Q: The target is a glycerol dehydratase reactivase beta/small subunit family protein from Vallitalea.

Target sequence: MEHRRPEIHVCYSRQNKEYVKDILAGIEEEGLFSYSYETKDCDAITSAYEASESSLLGVGISVVNSHIVLHVSNLKVGEPLLKIDIADRSSFRVFGNNAARYVKGMPFKL

Starting antibody Fv: VH: QITLKESGPTLVKPTQTLTLTCTVSGFSLTDYSVHWIRQPPGKALEWLGVIYIDGLEEYNAAFMSRLTITKDNSKNQVVLTMNNMDPVDTATYYCARNTRNDGNLDYWGQGTLVTVSS VL: DIQMTQSPSSLSASVGDRVTITCKASQDIYYYLAWYQQKPGKAPKLLIYDTSNRYTGVPDRFSGSGYGTDFTFTISSLQPEDIATYFCQQSDDFSLTFGQGTKLEIK

The predicted pose of the binder on its target:
């Protein structure tokens, strides 16, 4: 069954499951819902794009290997909106905030 | 027929930069990722890094300060650059393709022995 | 990094013998484990992926099993052409790691 409610979709590689919590918290802080699922796909940009396409909100995040990528369904696959390194752990919460702020048409946090 | 072939210098002096080119045939770099692996004489395989279909790279943390992997999809080439070579880096260097993003390396090049000697 | 430890380091067996090699991961890798064969002077060849799936063209005598941290590779009836070194490799993490290898010789 496809997800039918408006959620930001977050896909993650199995080894990154623990990192997803801060991103989800950031989305929730901005008042939006999220749905997360595991992927074996190693292409972080493509995975974020596919997540955006499955999202009714048109916004997807991948947390794959060493990359965290924000993508949106109305952009070119190769041109994601934002990308950070998984080593930037302190930025995860804000990354989730910014995904939600994109949906709401609000300026990104720095 | 699917092939990968490593080319570049076989003898490098300490501190020099190694550049190896992997030339692929029978498949597209837009459909498969390519990994670099090395094998010191008589020792285990060591994974060095990968360049994925989407152009993102990953590196072995032990080598990442010295490694760069790039590709040119139109030339069917993947290039490994490794700085500051040392005699312990003497190994056979392989490029290998991924079986569609699952980390399984189904085709390997024949390998090229690179000797680092003063 | 996920450490892969193989046992034994080497073994000798006769044609027709059942050969078993084990591989242990330092953490849970689910079933993301492959086995390779490497003959002297040659590149490795993929035999088994995802623990138990034979790659195209691999004879039925080669098999694999396991889950989590403990994996087994088996040659049901050893053939002369099976003399080689065998490696396991995990792919649960993007940083691929290999076992140290098991050198198989024919008595």
């Amino acid at each position: 069954m496809e997800h039918r409610r408006p959620e930001i979709h977050v896909c993650y590689s199995r080894q990154n499951k623990e990192y997803v919590k801060d991103i989800l918290a950031g989305i929730e802080e901005e008042g939006l819902f999220s749905y997360s699922y595991e992927t074996k796909d190693c292409d972080a940009i493509t995975s974020a794009y596919e997540a955006s396409e499955s999202s009714l909100l048109g916004v997807g995040i991948s947390v794959v290997n060493s990359h965290i990528v924000l993508h949106v369904s109305n952009l070119k696959v190769g041109e994601p909106l934002l990308k950070i390194d998984i080593a930037d752990r302190s930025s995860f919460r804000v990354f989730g905030n910014n995904a939600a702020r994109y949906v709401k048409g609000m300026p990104f946090k720095l | 027929q699917i092939t990968l072939k490593e080319s570049g210098p076989t003898l490098v002096k300490p501190t020099q930069t190694l550049t190896l080119t992997c030339t692929v045939s029978g498949f597209s770099l837009t459909d498969y990722s390519v990994h670099w692996i090395r094998q010191p004489p008589g020792k285990a395989l060591e994974w060095l890094g990968v360049i994925y279909i989407d152009g993102l790279e990953e590196y072995n943390a032990a080598f990442m300060s010295r490694l760069t992997i790039t590709k040119d999809n139109s030339k069917n080439q993947v290039v490994l650059t490794m700085n500051n070579m040392d005699p312990v880096d003497t190994a056979t260097y392989y490029c290998a393709r991924n079986t569609r993003n699952d980390g399984n390396l189904d085709y390997w090049g024949q390998g090229t022995l690179v000797t680092v000697s003063s | 990094d996920i450490q892969m430890t193989q046992s034994p380091s080497s073994l000798s067996a006769s044609v027709g013998d059942r050969v078993t090699i084990t591989c242990k991961a330092s953490q849970d890798i689910y079933y993301y484990l492959a086995w390779y064969q490497q003959k002297p002077g040659k590149a490795p060849k993929l035999l088994i992926y995802d623990t138990s799936n034979r790659y195209t063209g691999v004879p039925d005598r080669f098999s694999g099993s396991g889950y989590g941290t403990d994996f087994t590779f088996t040659i049901s009836s050893l053939q002369p052409e099976d003399i080689a070194t065998y490696f396991c490799q995990q792919s649960d993490d993007f940083s691929l790691t290999f076992g140290q290898g098991t050198k198989l010789e024919i008595k």

A: All structures and binding outcomes here are computed predictions, and none has been tested by experiment.

Q: With heavy (H:) and light (L:) chains each numbered sequentially, the first step is H:Leu56 to Phe, L:Ile29 to Val and L:Ser91 to Gly. Does the variant hold onto the target as well as before?

A: No, it is predicted to hold on far less well. H:Leu56, in CDR-H2, rests against target Ala44, Ile45, His67 and Lys83. L:Ile29 grazes target Arg14, and the L:Ser91 backbone hydrogen-bonds to target Lys40. The variant has no reliable pose, so crowding by the larger ring is only a guess.

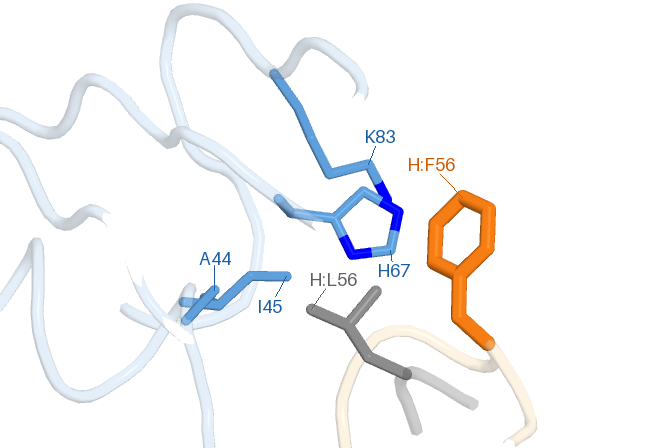
H:Leu56 to Phe beside target Ala44, Ile45, His67 and Lys83, with the old side chain gray, the new one orange and target residues blue. Each close-up shows one of several predicted models, with close polar atoms joined by dashes; the description keeps to bonds found in a majority of the models.

Q: Is H:Ile53 to Arg with H:Glu57 to Thr worth synthesizing for tighter binding?

A: Likely so, as predicted binding improves. Both CDR-H2 positions keep their backbone hydrogen bonds, to target Asp43 and His67 respectively. The arginine also lies against Asp43 and forms a salt bridge with it, which may outweigh a lost hydrogen bond between L:Gln27 and target Gln15, though neither substitution is tested alone. This becomes the parent sequence.

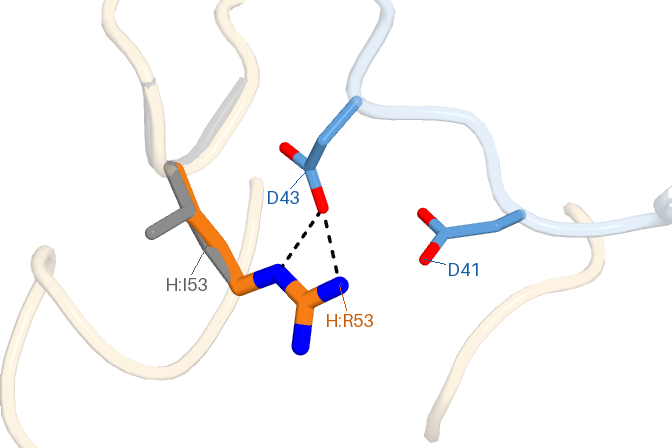
H:Ile53 to Arg near target Asp41 and Asp43.

Q: Do H:Arg53 to His, H:Glu58 to Asn and L:Gln27 to Thr make a better or a worse binder?

A: A far worse one in the prediction, with no dependable placement. Mostly neutral histidine probably gives up the salt bridge, and the shorter asparagine may miss the hydrogen bonds H:Glu58 makes to target Ser66 and His67. L:Gln27 only brushes target Gln15 in the parent sequence.

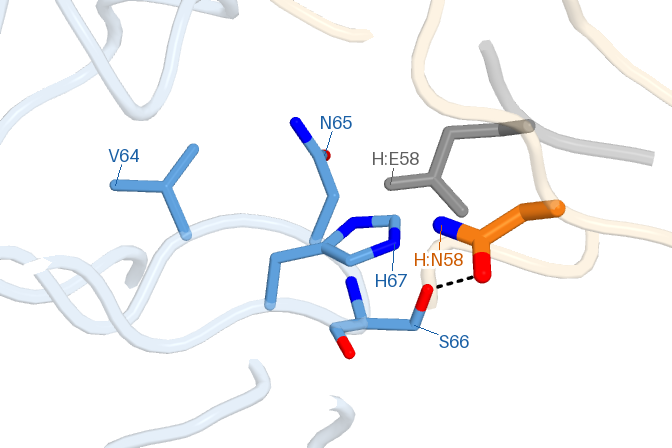
H:Glu58 to Asn beside target Asn65, Ser66 and His67.

Q: Would you keep or drop H:Leu56 to Lys, L:Tyr30 to Glu and L:Tyr32 to Asp?

A: Drop them; modeled binding suffers badly, and no clear pose emerges. In CDR-L1, L:Tyr30 lies against target Arg14 and hydrogen-bonds to it, while L:Tyr32 leans on target Lys40. Acids look complementary to those residues but may not replace the rings' broad surfaces. The new lysine would also bring positive charge near target Lys83.

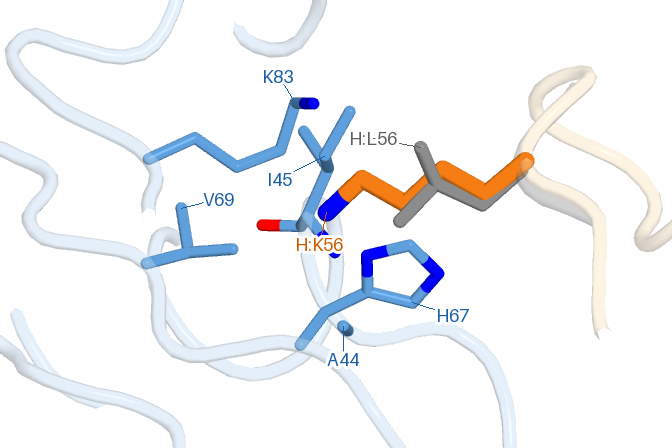
H:Leu56 to Lys, overlaid on the parent pose, with target Ala44, Ile45, His67 and Lys83.

Q: With H:Tyr52 to Leu, L:Asp92 to His and L:Phe94 to Ser, does the antibody hold on as well?

A: No, its computed hold is much weaker, and its position is uncertain. H:Tyr52 touches target Cys42 and hydrogen-bonds to target Asn65. In CDR-L3, L:Phe94 also meets Asn65, while L:Asp92 makes a salt bridge to target Arg14 and a hydrogen bond to target Gln15. Losing that charge pair is one plausible cost.

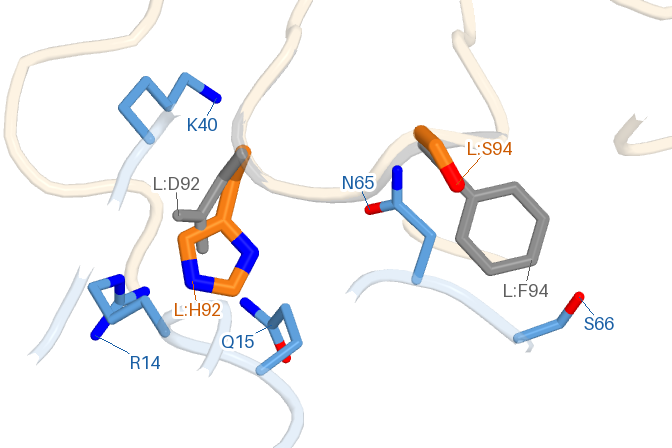
L:Asp92 to His and L:Phe94 to Ser, overlaid on the parent pose, with target Arg14, Gln15 and Asn65.

Q: Is H:Leu56 to Trp with L:Asp92 to Lys worth making?

A: No, it is expected to bind far worse. With no trustworthy pose, I can only infer that tryptophan is too bulky for the leucine's site, or that lysine repels target Arg14 where aspartate attracts it.

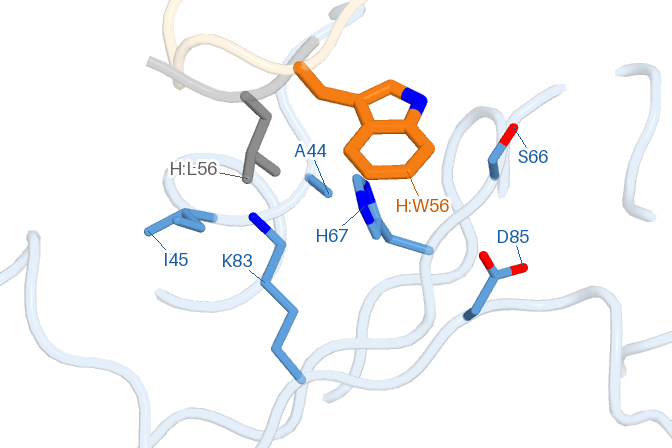
H:Leu56 to Trp among target Ala44, Ile45, His67 and Lys83.

Q: How would you assess H:Arg53 to Ile with H:Glu58 to Arg: better or worse?

A: Much worse by prediction, with no settled pose. Isoleucine forfeits the salt bridge to target Asp43, but the starting antibody docks with it. Suspicion therefore falls more on H:Arg58, whose length and reversed charge could disrupt the hydrogen bonds to target Ser66 and His67.

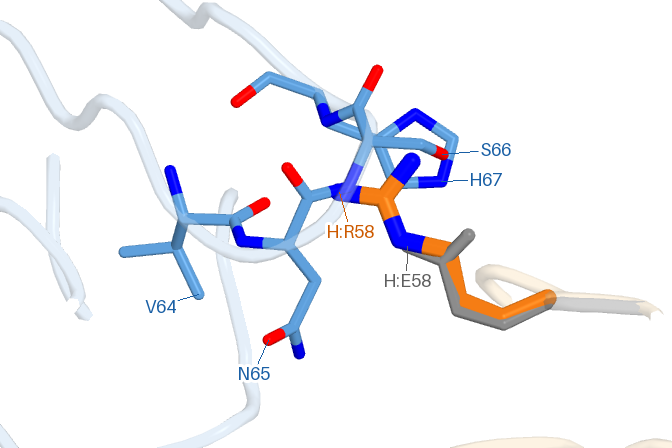
H:Glu58 to Arg, overlaid on the parent pose, with target Asn65, Ser66 and His67.

Q: Keep or drop H:Tyr52 to Phe, H:Leu56 to Phe and L:Tyr30 to Gly?

A: Drop them; predicted binding falls sharply, leaving no credible complex. The step removes the H:Tyr52 hydroxyl, enlarges H:Leu56 again and strips away the ring that meets target Arg14. Any of these could contribute.

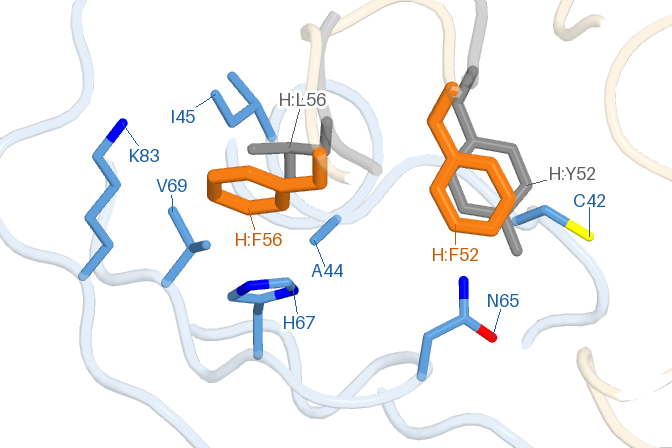
H:Leu56 to Phe and H:Tyr52 to Phe with target Cys42, Ile45, Asn65 and His67.

Q: Does the hold survive H:Asp54 to Arg, H:Glu58 to Asp and H:Asp102 to Gln?

A: No, the modeled hold is far weaker, and the pose changes. In the parent sequence, H:Asp54 hydrogen-bonds to the backbone of target Ala44 and Ile45, and H:Asp102 in CDR-H3 touches target Lys40. Now H:Arg54 meets target Val103, Lys104 and Gly105, H:Gln102 bonds to target Arg101 and Phe108, and H:Asp58 has no stable partner. These contacts seem a poor replacement for the original site.

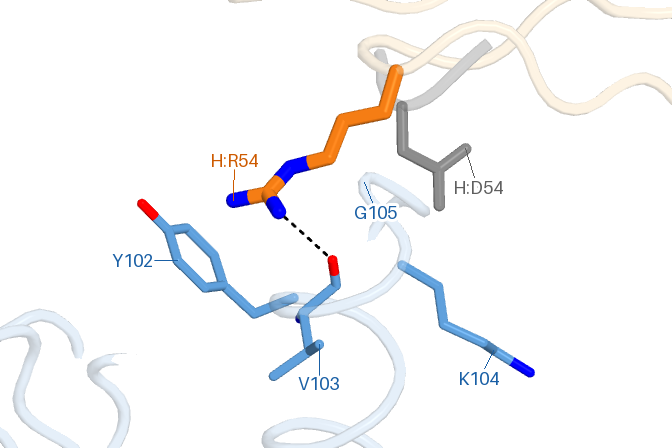
H:Asp54 to Arg, with the old binder overlaid on the new pose, near target Val103, Lys104 and Gly105.

Q: Would H:Arg53 to Leu, H:Asp54 to Tyr and H:Thr57 to Glu merit synthesis?

A: Likely yes; binding is predicted to improve. H:Tyr54 reaches target Val77 and Gly78, and an acid no longer sits at that position beside target Asp43. New packing and less repulsion may outweigh the losses: the hydrogen bonds of H:Asp54, the salt bridge of H:Arg53 and the bond from H:Tyr52 to target Asn65. H:Leu53 has no lasting contact, and H:Glu57 only skims target His67. All three substitutions enter the parent sequence.

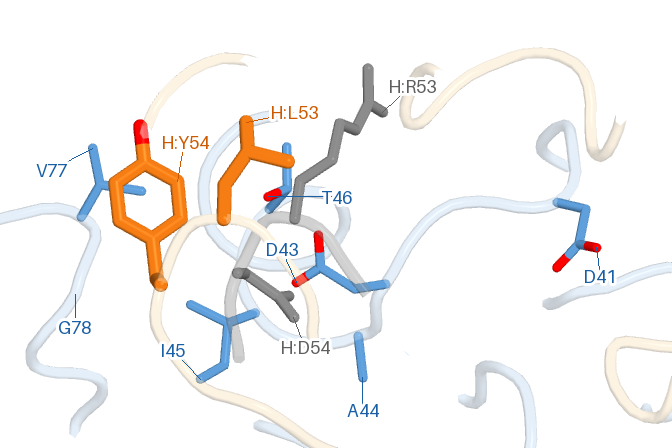
H:Asp54 to Tyr and H:Arg53 to Leu with target Asp43, Ile45, Val77 and Gly78.

Q: Is the binder better or worse after H:Tyr52 to Asp and H:Glu58 to Ser?

A: Neither; predicted binding stays comparable. H:Asp52 touches target Asp43 as the tyrosine does, despite their like charges. H:Ser58 keeps hydrogen bonds to target Ser66 but not His67. New contacts from H:Leu53 and H:Tyr54 to target Asp43, and from the H:Glu57 backbone to His67, may compensate. The parent sequence stays.

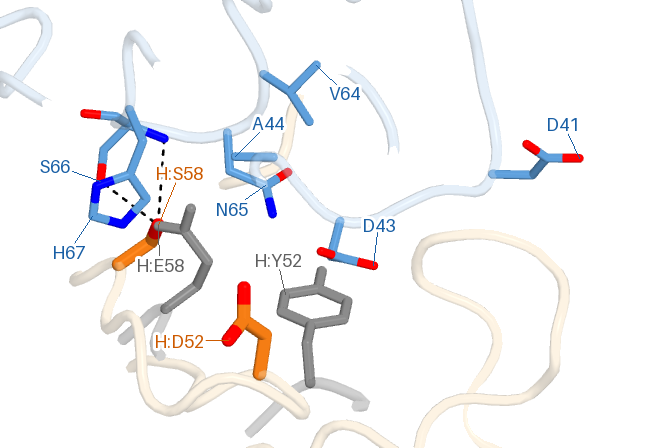
H:Glu58 to Ser and H:Tyr52 to Asp with target Asp43, Ser66 and His67.

Q: Would you keep H:Glu58 to Ser paired with H:Asn101 to Asp?

A: Drop it; computed binding suffers greatly, and the pose is unresolved. H:Asn101 in CDR-H3 rests on target Cys42, between Asp41 and Asp43. Since the serine is tolerated in the previous step, repulsion of the new acid is the likelier cause, though it is not isolated.

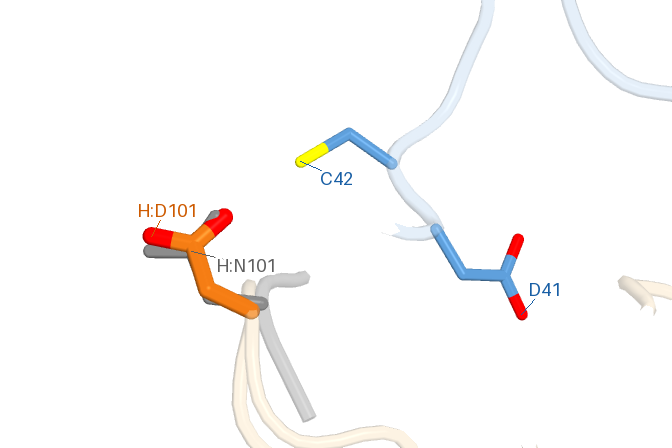
H:Asn101 to Asp, overlaid on the parent pose, with target Asp41 and Cys42.

Q: Does H:Tyr52 to Arg with L:Asp28 to Leu hold on as well?

A: No, far less well in the prediction, with no convincing pose. Arginine might seem suited to target Asp43, and L:Asp28 bonds to target Arg14 through its backbone, which leucine could also do. The contacts don't explain this result.

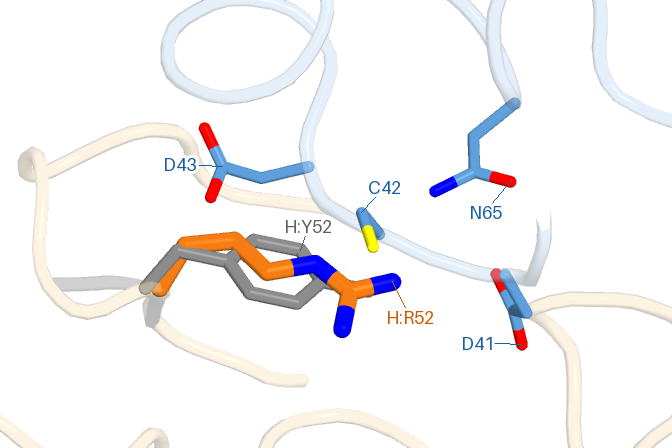
H:Tyr52 to Arg, overlaid on the parent pose, with target Asp41, Cys42, Asp43 and Asn65.

Q: Is H:Ser33 to Leu with H:Tyr52 to Asp worth synthesizing?

A: Probably not; modeled binding looks unchanged. In CDR-H1, H:Leu33 reaches target Cys42 where serine has no regular contact, and H:Leu53 gains a backbone hydrogen bond to target Asp43. Perhaps offsetting this, H:Asp52 puts like charge beside Asp43, H:Leu56 leaves target Ala44 and L:Asp93 leaves target Gln15. Neither substitution is carried forward.

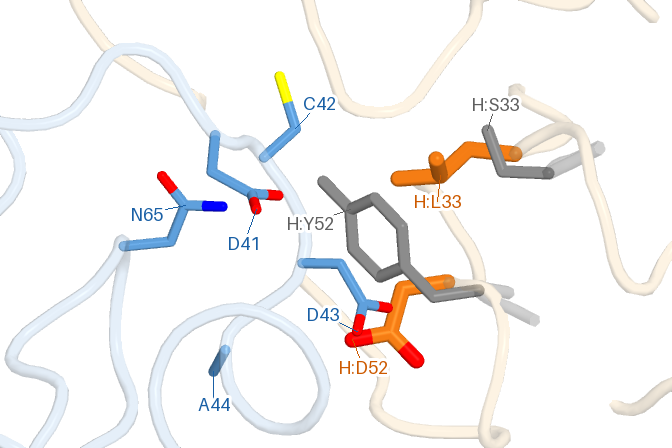
H:Tyr52 to Asp and H:Ser33 to Leu with target Cys42 and Asp43.

Q: Do H:Leu56 to Ser and H:Glu58 to Tyr give a better or a worse binder?

A: A much worse predicted binder, which cannot be placed reliably. Small, polar serine probably loses the leucine's packing around target Ile45, and tyrosine may not fit where glutamate bonds to target Ser66 and His67.

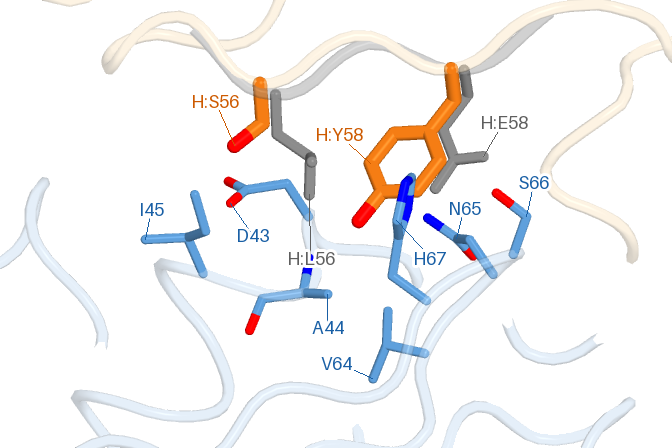
H:Glu58 to Tyr and H:Leu56 to Ser, overlaid on the parent pose, with target Ile45, Ser66 and His67.

Q: Would you keep or drop H:Ser33 to Leu with H:Tyr52 to Leu?

A: Keep it; predicted binding improves. H:Leu52 maintains contact with target Asp43, while H:Leu33 only grazes target Cys42. H:Leu53 gains a backbone hydrogen bond to Asp43, H:Tyr54 reaches target Thr46 and H:Arg100 settles against target Asp41. Only position 52 separates this from the variant with H:Leu33 and H:Asp52, so leucine appears to suit this acidic spot better than aspartate. Both substitutions join the parent sequence.

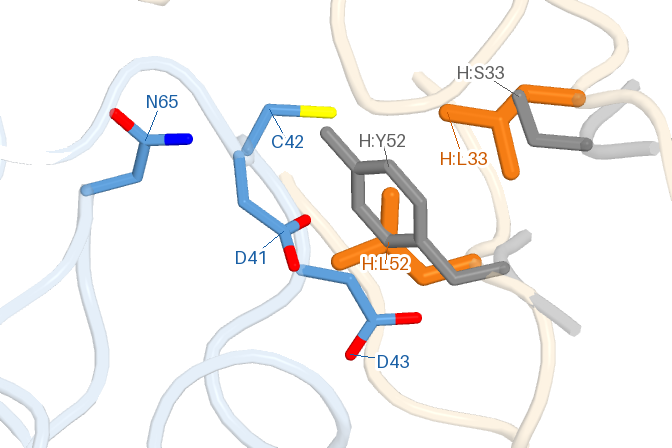
H:Tyr52 to Leu and H:Ser33 to Leu with target Asp41, Cys42 and Asp43.

Q: Which design is best overall?

A: That one, which differs from the start by H:Leu33, H:Leu52, H:Leu53 and H:Tyr54. It is predicted to bind far better than the starting antibody, with a confidently modeled interface.

Its sequence: VH: QITLKESGPTLVKPTQTLTLTCTVSGFSLTDYLVHWIRQPPGKALEWLGVILLYGLEEYNAAFMSRLTITKDNSKNQVVLTMNNMDPVDTATYYCARNTRNDGNLDYWGQGTLVTVSS VL: DIQMTQSPSSLSASVGDRVTITCKASQDIYYYLAWYQQKPGKAPKLLIYDTSNRYTGVPDRFSGSGYGTDFTFTISSLQPEDIATYFCQQSDDFSLTFGQGTKLEIK

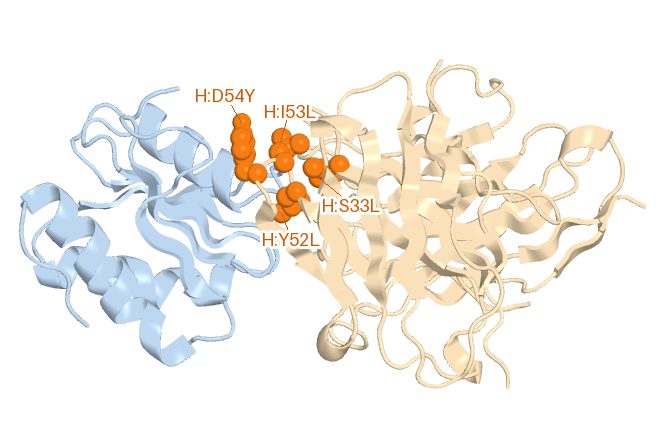
The final complex, with the target pale blue, the binder pale orange and side chains that differ from the start as orange spheres.

Q: What does this target want from a binder?

A: The predictions favor uncharged CDR-H2 packing around target Asp43: H:Leu52 against it, the H:Leu53 backbone bonded to it, H:Tyr54 across target Ile45, Thr46, Val77 and Gly78, and H:Leu56 on target Ala44, Ile45 and His67.

Polar contacts complete the site. H:Glu58 hydrogen-bonds to target Ser66 and His67, though serine is tolerated in one pairing, and H:Arg100 forms salt bridges with target Asp41 and Glu50. Acidic L:Asp92 and aromatic L:Tyr30 engage target Arg14, while L:Phe94 rests on target Asn65.

The predictions disfavor variants that make H:Leu56 aromatic, charged or small, remove the L:Asp92 charge or the CDR-L1 tyrosines, or put an acid at H:Asn101. Those substitutions always come with others, so each warning is an inference.